The target was ferrous iron transport protein A from Actinomycetes, possibly a single domain of it. The antibody Fv designed against it sat across several strands and their adjoining loops, a surface mixing hydrophobic side chains, arginines and exposed backbone.

Target sequence: MGLWLGKPMRHTLQCMDADASTLAALPVGSRAVIETPLLDRARVRRLAELGLRAGTEVLVLHRTAGGGRVIAVQDARIALDRSTLRALPARSLPVGPA

Starting design: VH: EVQLQQSGPELVQPGASVKISCKTSGYDFTEYLMHWVKQSHGKSLEWIGGIDPVTGETSYKQSFKDKATLTVDKSSSTAYMELNSLTSEDSAVYYCATDSIKYWGQGTLVTVSA VL: DILLTQSPAILSVSPGERVSFSCRASQSVGYALHWFQQRINGSPRLLIEYGSRSASGIPSRFSGSGSGTDFTLTINSVESEDIADYYCQQDYNDIWTFGSGTKLEIK

This is the structural model for those sequences.
């Protein structure tokens, strides 16, 4: 890993979507790790009660109408609307071996 | 109990149009996208397209873009597919299915007379 | 377009035997690969979703494995009621693609 002194989220790079990655942008069947939700404190707590906190691994399942998705957290399935998905930063994980 | 009840079999002449219904019950119609699938006799399943019942947005497989039109009626919890300019190659069983892939209609046989 | 290649086209086995169905995608679909059973005159029945997750109510003799491009459906000990066609399906790119199917015959 080389030295990285990059500036966080600078405007000259805003034409690329890579830095805005959220659960809303991930395809069906993606494994991902979520980061801290970009929501108010009460909503962050509510999501944490459902098991959705920074560091949680999720699997992106099928769509719901209006741009929502169902996600899996271990054995639980949680339906999230589009606005909540757009507020959940996520880092996709590589596809594992079979 | 979730049910997707499709309209009955159709016997139609070449060049005609047909409109197949898929009436849903046992779940919130606005919860899932609805998809349509074709199965010709003795062949595999072929995706036609899907519709978002909230936004009305549709997507179609390229080969069906000029053949099929998908619509919904939220007040009756019913999805529709219209097939136009029918030929014998359109003779098949047609299914509706939810985006969850779990719930499927019973199929509608369309026969285009020679 | 993502192409799904199923092999073999026909499997002929005796009751109690273990059988495996292969599905290969032309590009990675992540875990967005699902397996269906279709009996004669029936609608498709979901067996395995997302590579390896069993659908509700499916007998434990059915299992799935794989991710990316190579996927396998396995019936641990085949029963006579398993006579059907088996299809893989992907929805990774929001477009559904089905494999050509594998017919299971019981000797």
């Amino acid at each position: 890993m080389g030295l990285w002194l990059g500036k966080p989220m600078r405007h000259t790079l805003q034409c690329m979507d890579a830095d805005a990655s959220t659960l809303a942008a991930l395809p069906v069947g993606s494994r991902a790790v979520i980061e801290t939700p970009l929501l108010d404190r009460a909503r962050v707590r509510r999501l944490a009660e459902l098991g959705l906190r920074a560091g949680t691994e999720v699997l992106v399942l099928h769509r719901t109408a209006g741009g929502g998705r169902v996600i899996a957290v271990q054995d639980a399935r949680i339906a999230l609307d589009r606005s909540t998905l757009r507020a959940l930063p996520a880092r996709s994980l590589p596809v594992g071996p079979a | 109990e979730v049910q997707l009840q499709q309209s009955g079999p159709e016997l139609v002449q070449p060049g005609a149009s047909v409109k197949i219904s898929c009436k849903t019950s046992g779940y919130d119609f606005t919860e899932y996208l609805m998809h349509w699938v074709k199965q010709s006799h003795g062949k595999s399943l072929e995706w036609i397209g899907g519709i978002d019942p909230v936004t009305g947005e549709t997507s179609y497989k390229q080969s069906f873009k000029d053949k099929a039109t998908l619509t919904v009626d939220k007040s009756s919890s019913t999805a529709y597919m219209e097939l136009n300019s029918l030929t014998s190659e359109d003779s098949a069983v047609y299914y509706c299915a939810t985006d969850s892939i779990k719930y499927w209609g019973q199929g509608t046989l369309v026969t285009v007379s020679a | 377009d993502i192409l799904l290649t199923q092999s073999p086209a026909i499997l002929s086995v005796s009751p109690g035997e273990r059988v495996s169905f292969s599905c290969r995608a032309s590009q990675s679909v992540g875990y967005a690969l699902h397996w269906f059973q279709q009996r004669i005159n029936g609608s498709p029945r979901l067996l395995i979703e997302y590579g390896s997750r069993s659908a509700s109510g499916i007998p434990s003799r059915f299992s799935g494995s794989g991710s990316g491009t190579d996927f396998t459906l396995t019936i641990n000990s085949v029963e006579s009621e398993d006579i059907a066609d088996y299809y893989c399906q992907q929805d990774y790119n929001d477009i559904w693609t089905f494999g050509s199917g594998t017919k299971l015959e019981i000797k």

Residues are numbered sequentially along each chain, with H: marking the heavy chain, L: the light chain and no prefix the target. All structures and binding outcomes were computed rather than measured. Each variant was built from and compared with the reference, the best design so far.

## Variant 1: H:Thr30 and L:Ala32

Mutating H:threonine 30 to phenylalanine and L:alanine 32 to isoleucine gave a variant predicted to associate far less readily than the reference. H:Thr30 had grazed Ala65, while L:Ala32 rested against Val28. Either larger side chain might have crowded the interface, but no reliable pose emerged.

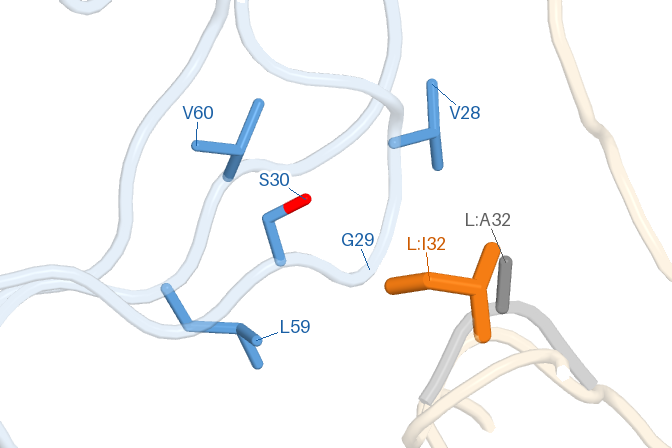
L:Ala32 to isoleucine, overlaid on the reference pose near Val28 and Leu59, with the old side chain gray, the new orange and target residues blue. Each close-up shows one of several predicted models, with close polar atoms joined by dashes; the description keeps to bonds found in a majority of the models.

## Variant 2: L:Tyr92

Predicted affinity after L:tyrosine 92 to asparagine was much lower. The CDR-L3 tyrosine had packed against Pro27, and the new complex could not be placed confidently. Asparagine was perhaps too short to cover the proline.

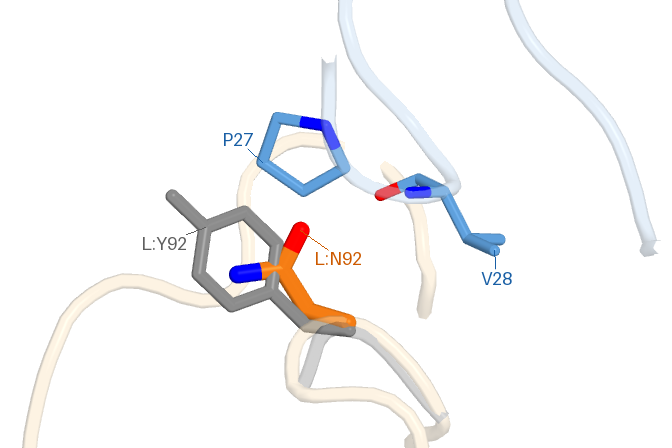
L:Tyr92 to asparagine, overlaid on the reference pose beside Pro27 and Val28.

## Variant 3: L:Asp91

With L:aspartate 91 to lysine, the modelled interface was plausibly far less stable. The aspartate had only brushed Val28, so its contacts did not explain why the pose became uncertain. Reversing its charge may have disturbed the loop.

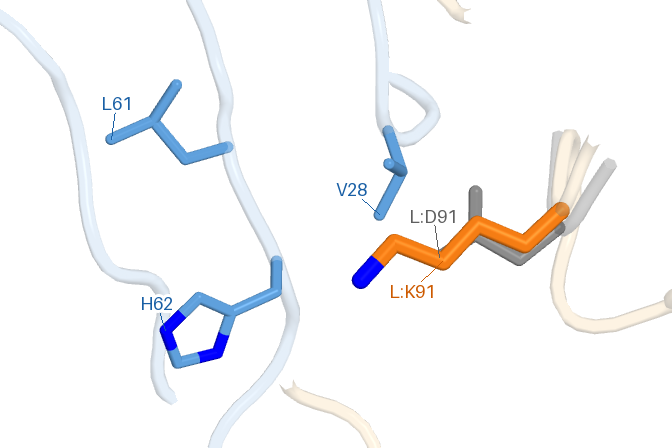
L:Asp91 to lysine near Val28, Leu61 and His62.

## Variant 4: H:Asp52 and L:Tyr92

Relative to the reference, H:aspartate 52 to tryptophan with L:tyrosine 92 to phenylalanine made the predicted interaction much weaker. H:Asp52 had packed on Ala65 and hydrogen-bonded to the Gly66 backbone, a role poorly suited to bulky tryptophan. Phenylalanine preserved a ring for Pro27, but without a dependable pose neither mutation could be singled out.

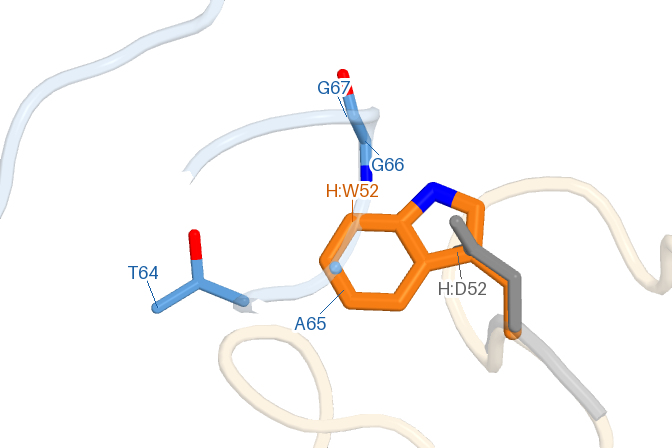
H:Asp52 to tryptophan, overlaid on the reference pose by Ala65 and Gly66.

## Variant 5: H:Ser100 and L:Tyr31

H:serine 100 to threonine with L:tyrosine 31 to glutamine was a large computed regression, leaving no convincing pose. H:Ser100 had touched His62. L:Tyr31 had lain against Gly29, Arg31 and Leu59, hydrogen-bonding to the first two. Losing that broad ring may have been costly, though threonine's extra methyl could also have mattered.

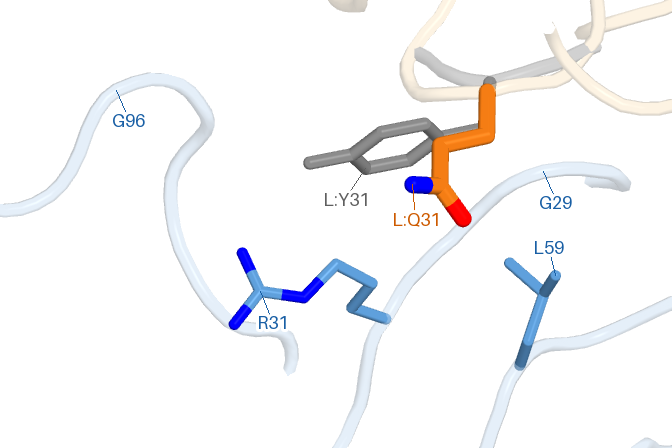
L:Tyr31 to glutamine among Gly29, Arg31 and Leu59.

## Variant 6: H:Leu33 and H:Pro53

The variant carrying H:leucine 33 to tryptophan and H:proline 53 to asparagine was predicted to associate about as readily as the reference. Tryptophan packed on Arg63 as leucine had, while asparagine loosened the contact with Ala65. There seemed to be room for a ring, but the pair was not kept.

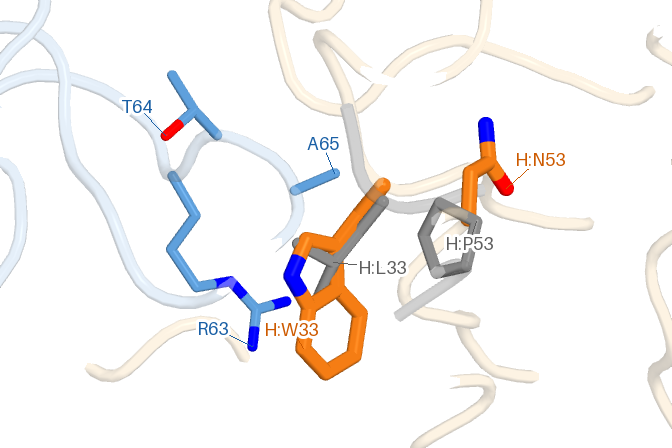
H:Leu33 to tryptophan and H:Pro53 to asparagine beside Arg63 and Ala65.

## Variant 7: L:Tyr92

Predicted affinity after L:tyrosine 92 to arginine was higher. Arginine kept the Pro27 packing and added hydrogen bonds to Ser30 and the Val28 backbone, while L:Tyr31 gained contact with Val95. A long stem with a hydrogen-bonding tip probably supplied the reach asparagine lacked. This became the reference.

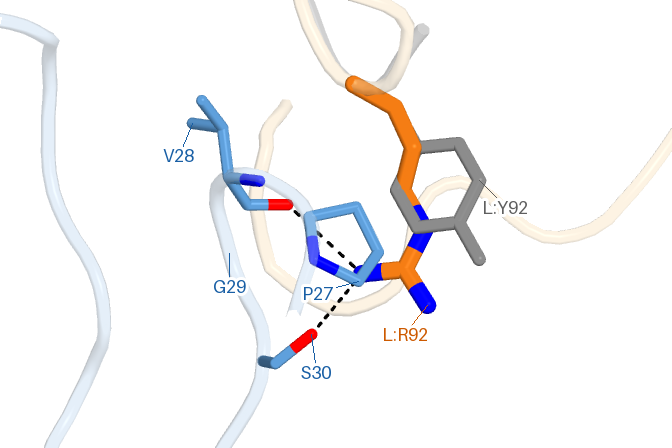
L:Tyr92 to arginine alongside Pro27, Val28 and Ser30.

## Variant 8: H:Pro53 and L:Asp94

After H:proline 53 to glycine and L:aspartate 94 to asparagine, the modelled interface was plausibly less stable. Glycine gave up the Ala65 packing. Asparagine still touched and hydrogen-bonded to Arg63, but lacked the charge for aspartate's salt bridges to Arg63 and Arg69. Other contacts shifted too, including the backbone bond to Ala65, which moved from H:Glu31 to H:Thr30.

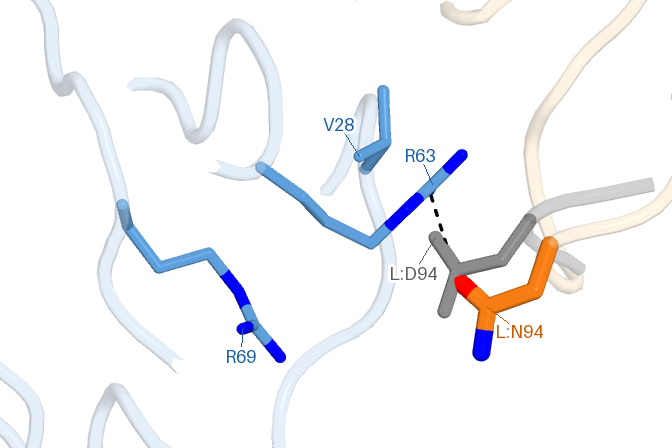
L:Asp94 to asparagine near Arg63 and Arg69.

## Variant 9: L:Asp94

On its own, L:aspartate 94 to alanine made the predicted interaction much weaker. Alanine scarcely reached Arg63, both salt bridges vanished, and other contacts with Gly66, Val95 and the His62 backbone were lost. The aspartate apparently helped seat the wider interface.

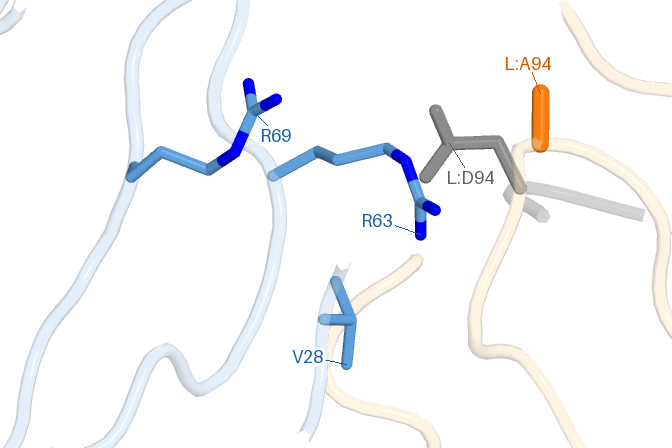
L:Asp94 to alanine near Arg63 and Arg69.

## Variant 10: H:Glu31 and L:Ala32

H:glutamate 31 to serine with L:alanine 32 to histidine was a large computed step backward, with no trustworthy pose. H:Glu31 had bonded to Ala65 through its backbone, which serine could also offer. Crowding at Val28 by histidine seemed the likelier cause, echoing the isoleucine variant, although neither was tested alone.

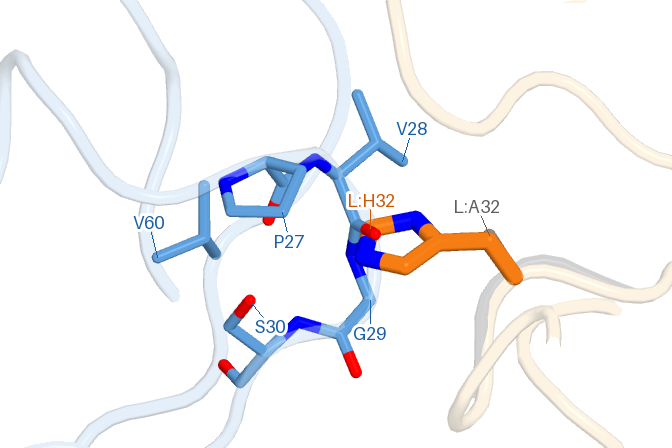
L:Ala32 to histidine, overlaid on the reference pose near Val28 and Gly29.

## Variant 11: L:Arg92 and L:Asp94

With L:arginine 92 to leucine and L:aspartate 94 to glycine, the Fv was predicted to associate far less readily. Its pose was unresolved, but these side chains could supply neither the hydrogen bonds to Val28 and Ser30 nor the salt bridges to Arg63 and Arg69.

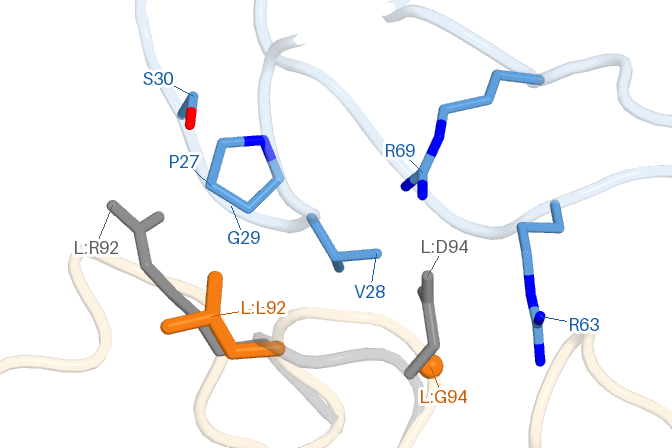
L:Arg92 to leucine and L:Asp94 to glycine, overlaid on the reference pose near Val28, Ser30, Arg63 and Arg69.

## Variant 12: H:Ser100 and L:Asp94

Predicted affinity after H:serine 100 to proline and L:aspartate 94 to glutamate was much lower, and the pose uncertain. Proline may have distorted CDR-H3 where serine met His62, or the longer glutamate may have misplaced its charge beside Arg63 and Arg69.

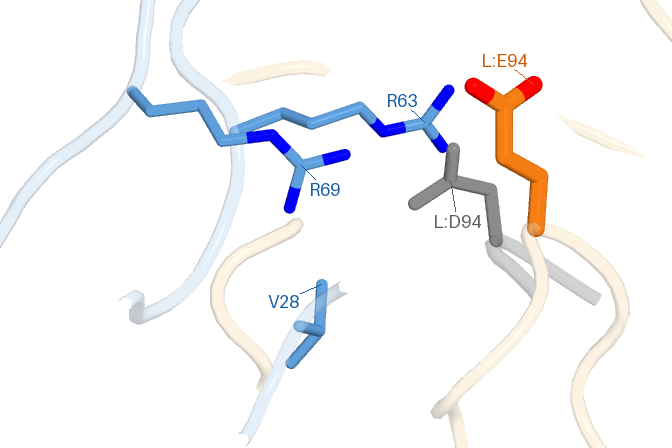
L:Asp94 to glutamate, overlaid on the reference pose near Arg63 and Arg69.

## Variant 13: H:Tyr32 and H:Asp99

Following H:tyrosine 32 to glutamate and H:aspartate 99 to glutamine, the modelled interface was plausibly more stable. Glutamine took over tyrosine's packing on His62, glutamate just touched Ala65, and H:Leu33 gained packing on Ala65. Yet H:Asp99's salt bridge and hydrogen bond to Arg63 disappeared, as did L:Arg53's contact with Leu59, so the contacts did not readily explain the gain. Both mutations were carried forward.

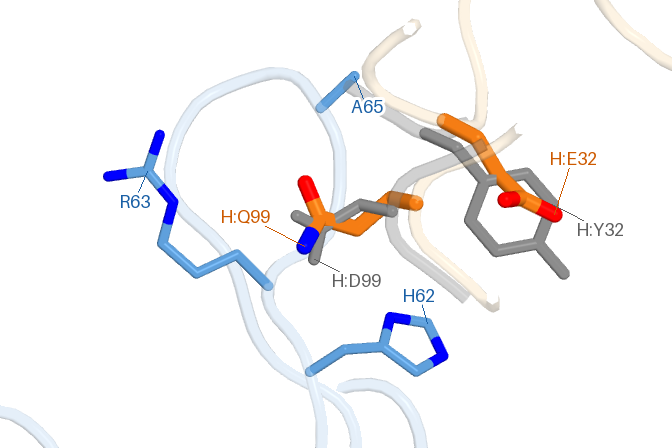
H:Tyr32 to glutamate and H:Asp99 to glutamine around His62, Arg63 and Ala65.

## Variant 14: L:Tyr31 and L:Arg92

Together, L:tyrosine 31 to arginine and L:arginine 92 to valine made the predicted interaction much weaker, leaving no credible pose. The first replaced a ring covering Gly29, Arg31, Leu59 and Val95 with a positive charge that Arg31 might repel. The second removed the side chain that hydrogen-bonded to Val28 and Ser30.

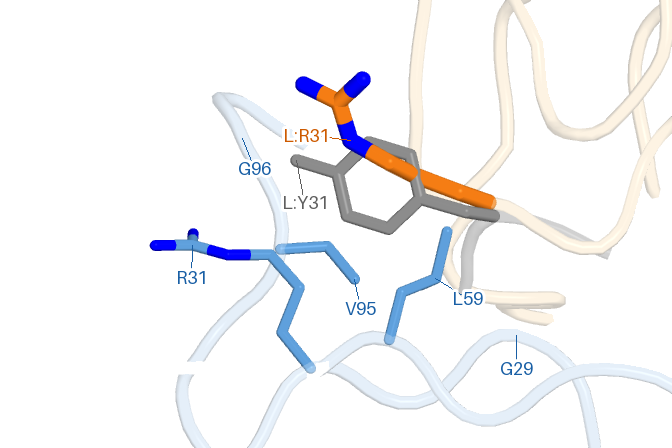
L:Tyr31 to arginine, overlaid on the reference pose near Gly29, Arg31, Leu59 and Val95.

## Variant 15: H:Glu31 and L:Gly30

H:glutamate 31 to lysine with L:glycine 30 to alanine was a computed improvement. Lysine retained the backbone bond to Ala65, and alanine, like glycine, only skimmed Gly29 and Val95. L:Arg53 regained Leu59 while L:Tyr31 lost Val95. These small shifts left the cause unclear, and both mutations were kept.

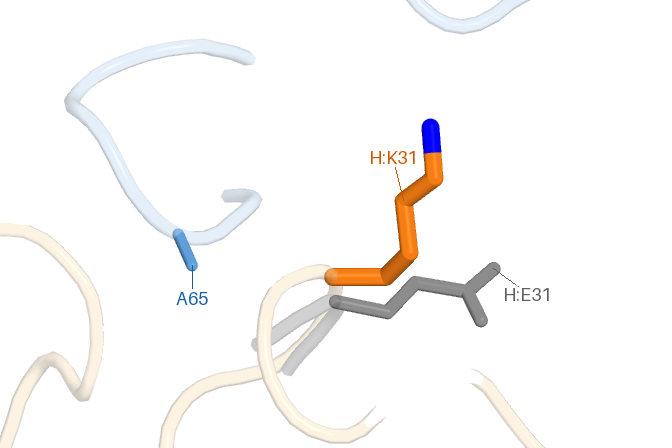
H:Glu31 to lysine beside Ala65.

## What the target wants

The best design combined L:Ala30, L:Arg92, H:Lys31, H:Glu32 and H:Gln99. It had a confidently modelled interface and was predicted to bind far better than the starting design.

Final design: VH: EVQLQQSGPELVQPGASVKISCKTSGYDFTKELMHWVKQSHGKSLEWIGGIDPVTGETSYKQSFKDKATLTVDKSSSTAYMELNSLTSEDSAVYYCATQSIKYWGQGTLVTVSA VL: DILLTQSPAILSVSPGERVSFSCRASQSVAYALHWFQQRINGSPRLLIEYGSRSASGIPSRFSGSGSGTDFTLTINSVESEDIADYYCQQDRNDIWTFGSGTKLEIK

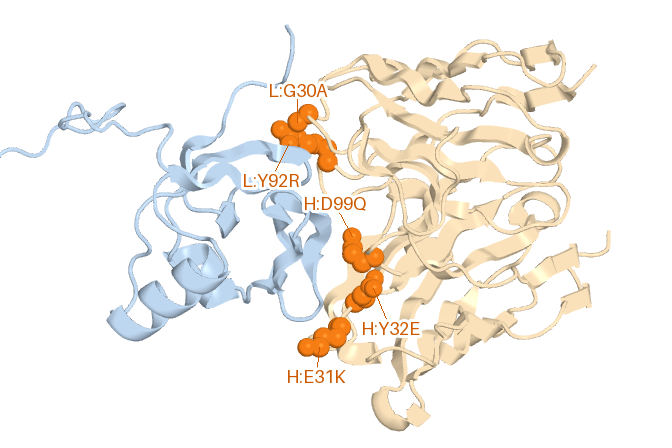
The final complex, with the target pale blue, the binder pale orange and side chains differing from the start as orange spheres.

The clearest lessons came from single mutations in CDR-L3. The predictions favored arginine at L:92, covering Pro27 while hydrogen-bonding to Val28 and Ser30. They also favored keeping aspartate at L:91 and L:94, although in the final model L:Asp94 only packed on Arg63 and H:Glu57 supplied the salt bridge.

Paired mutations suggested, less firmly, an aromatic ring at L:31 over Gly29, Arg31 and Leu59, a small residue at L:32 against Val28, and serine at H:100 with glutamine at H:99 beside His62. The Ala65 and Gly66 loop was held by compact H:Asp52, H:Pro53 and H:Val54 and by the backbone of H:31, where either charge was accommodated. Untested L:Tyr50 covered Leu59 and Leu61, and L:Glu49 paired with Arg77.

Overall, the predictions argued against bulk at L:32 or H:52, shorter side chains at L:92, and stripping CDR-L3 of its acidic residues.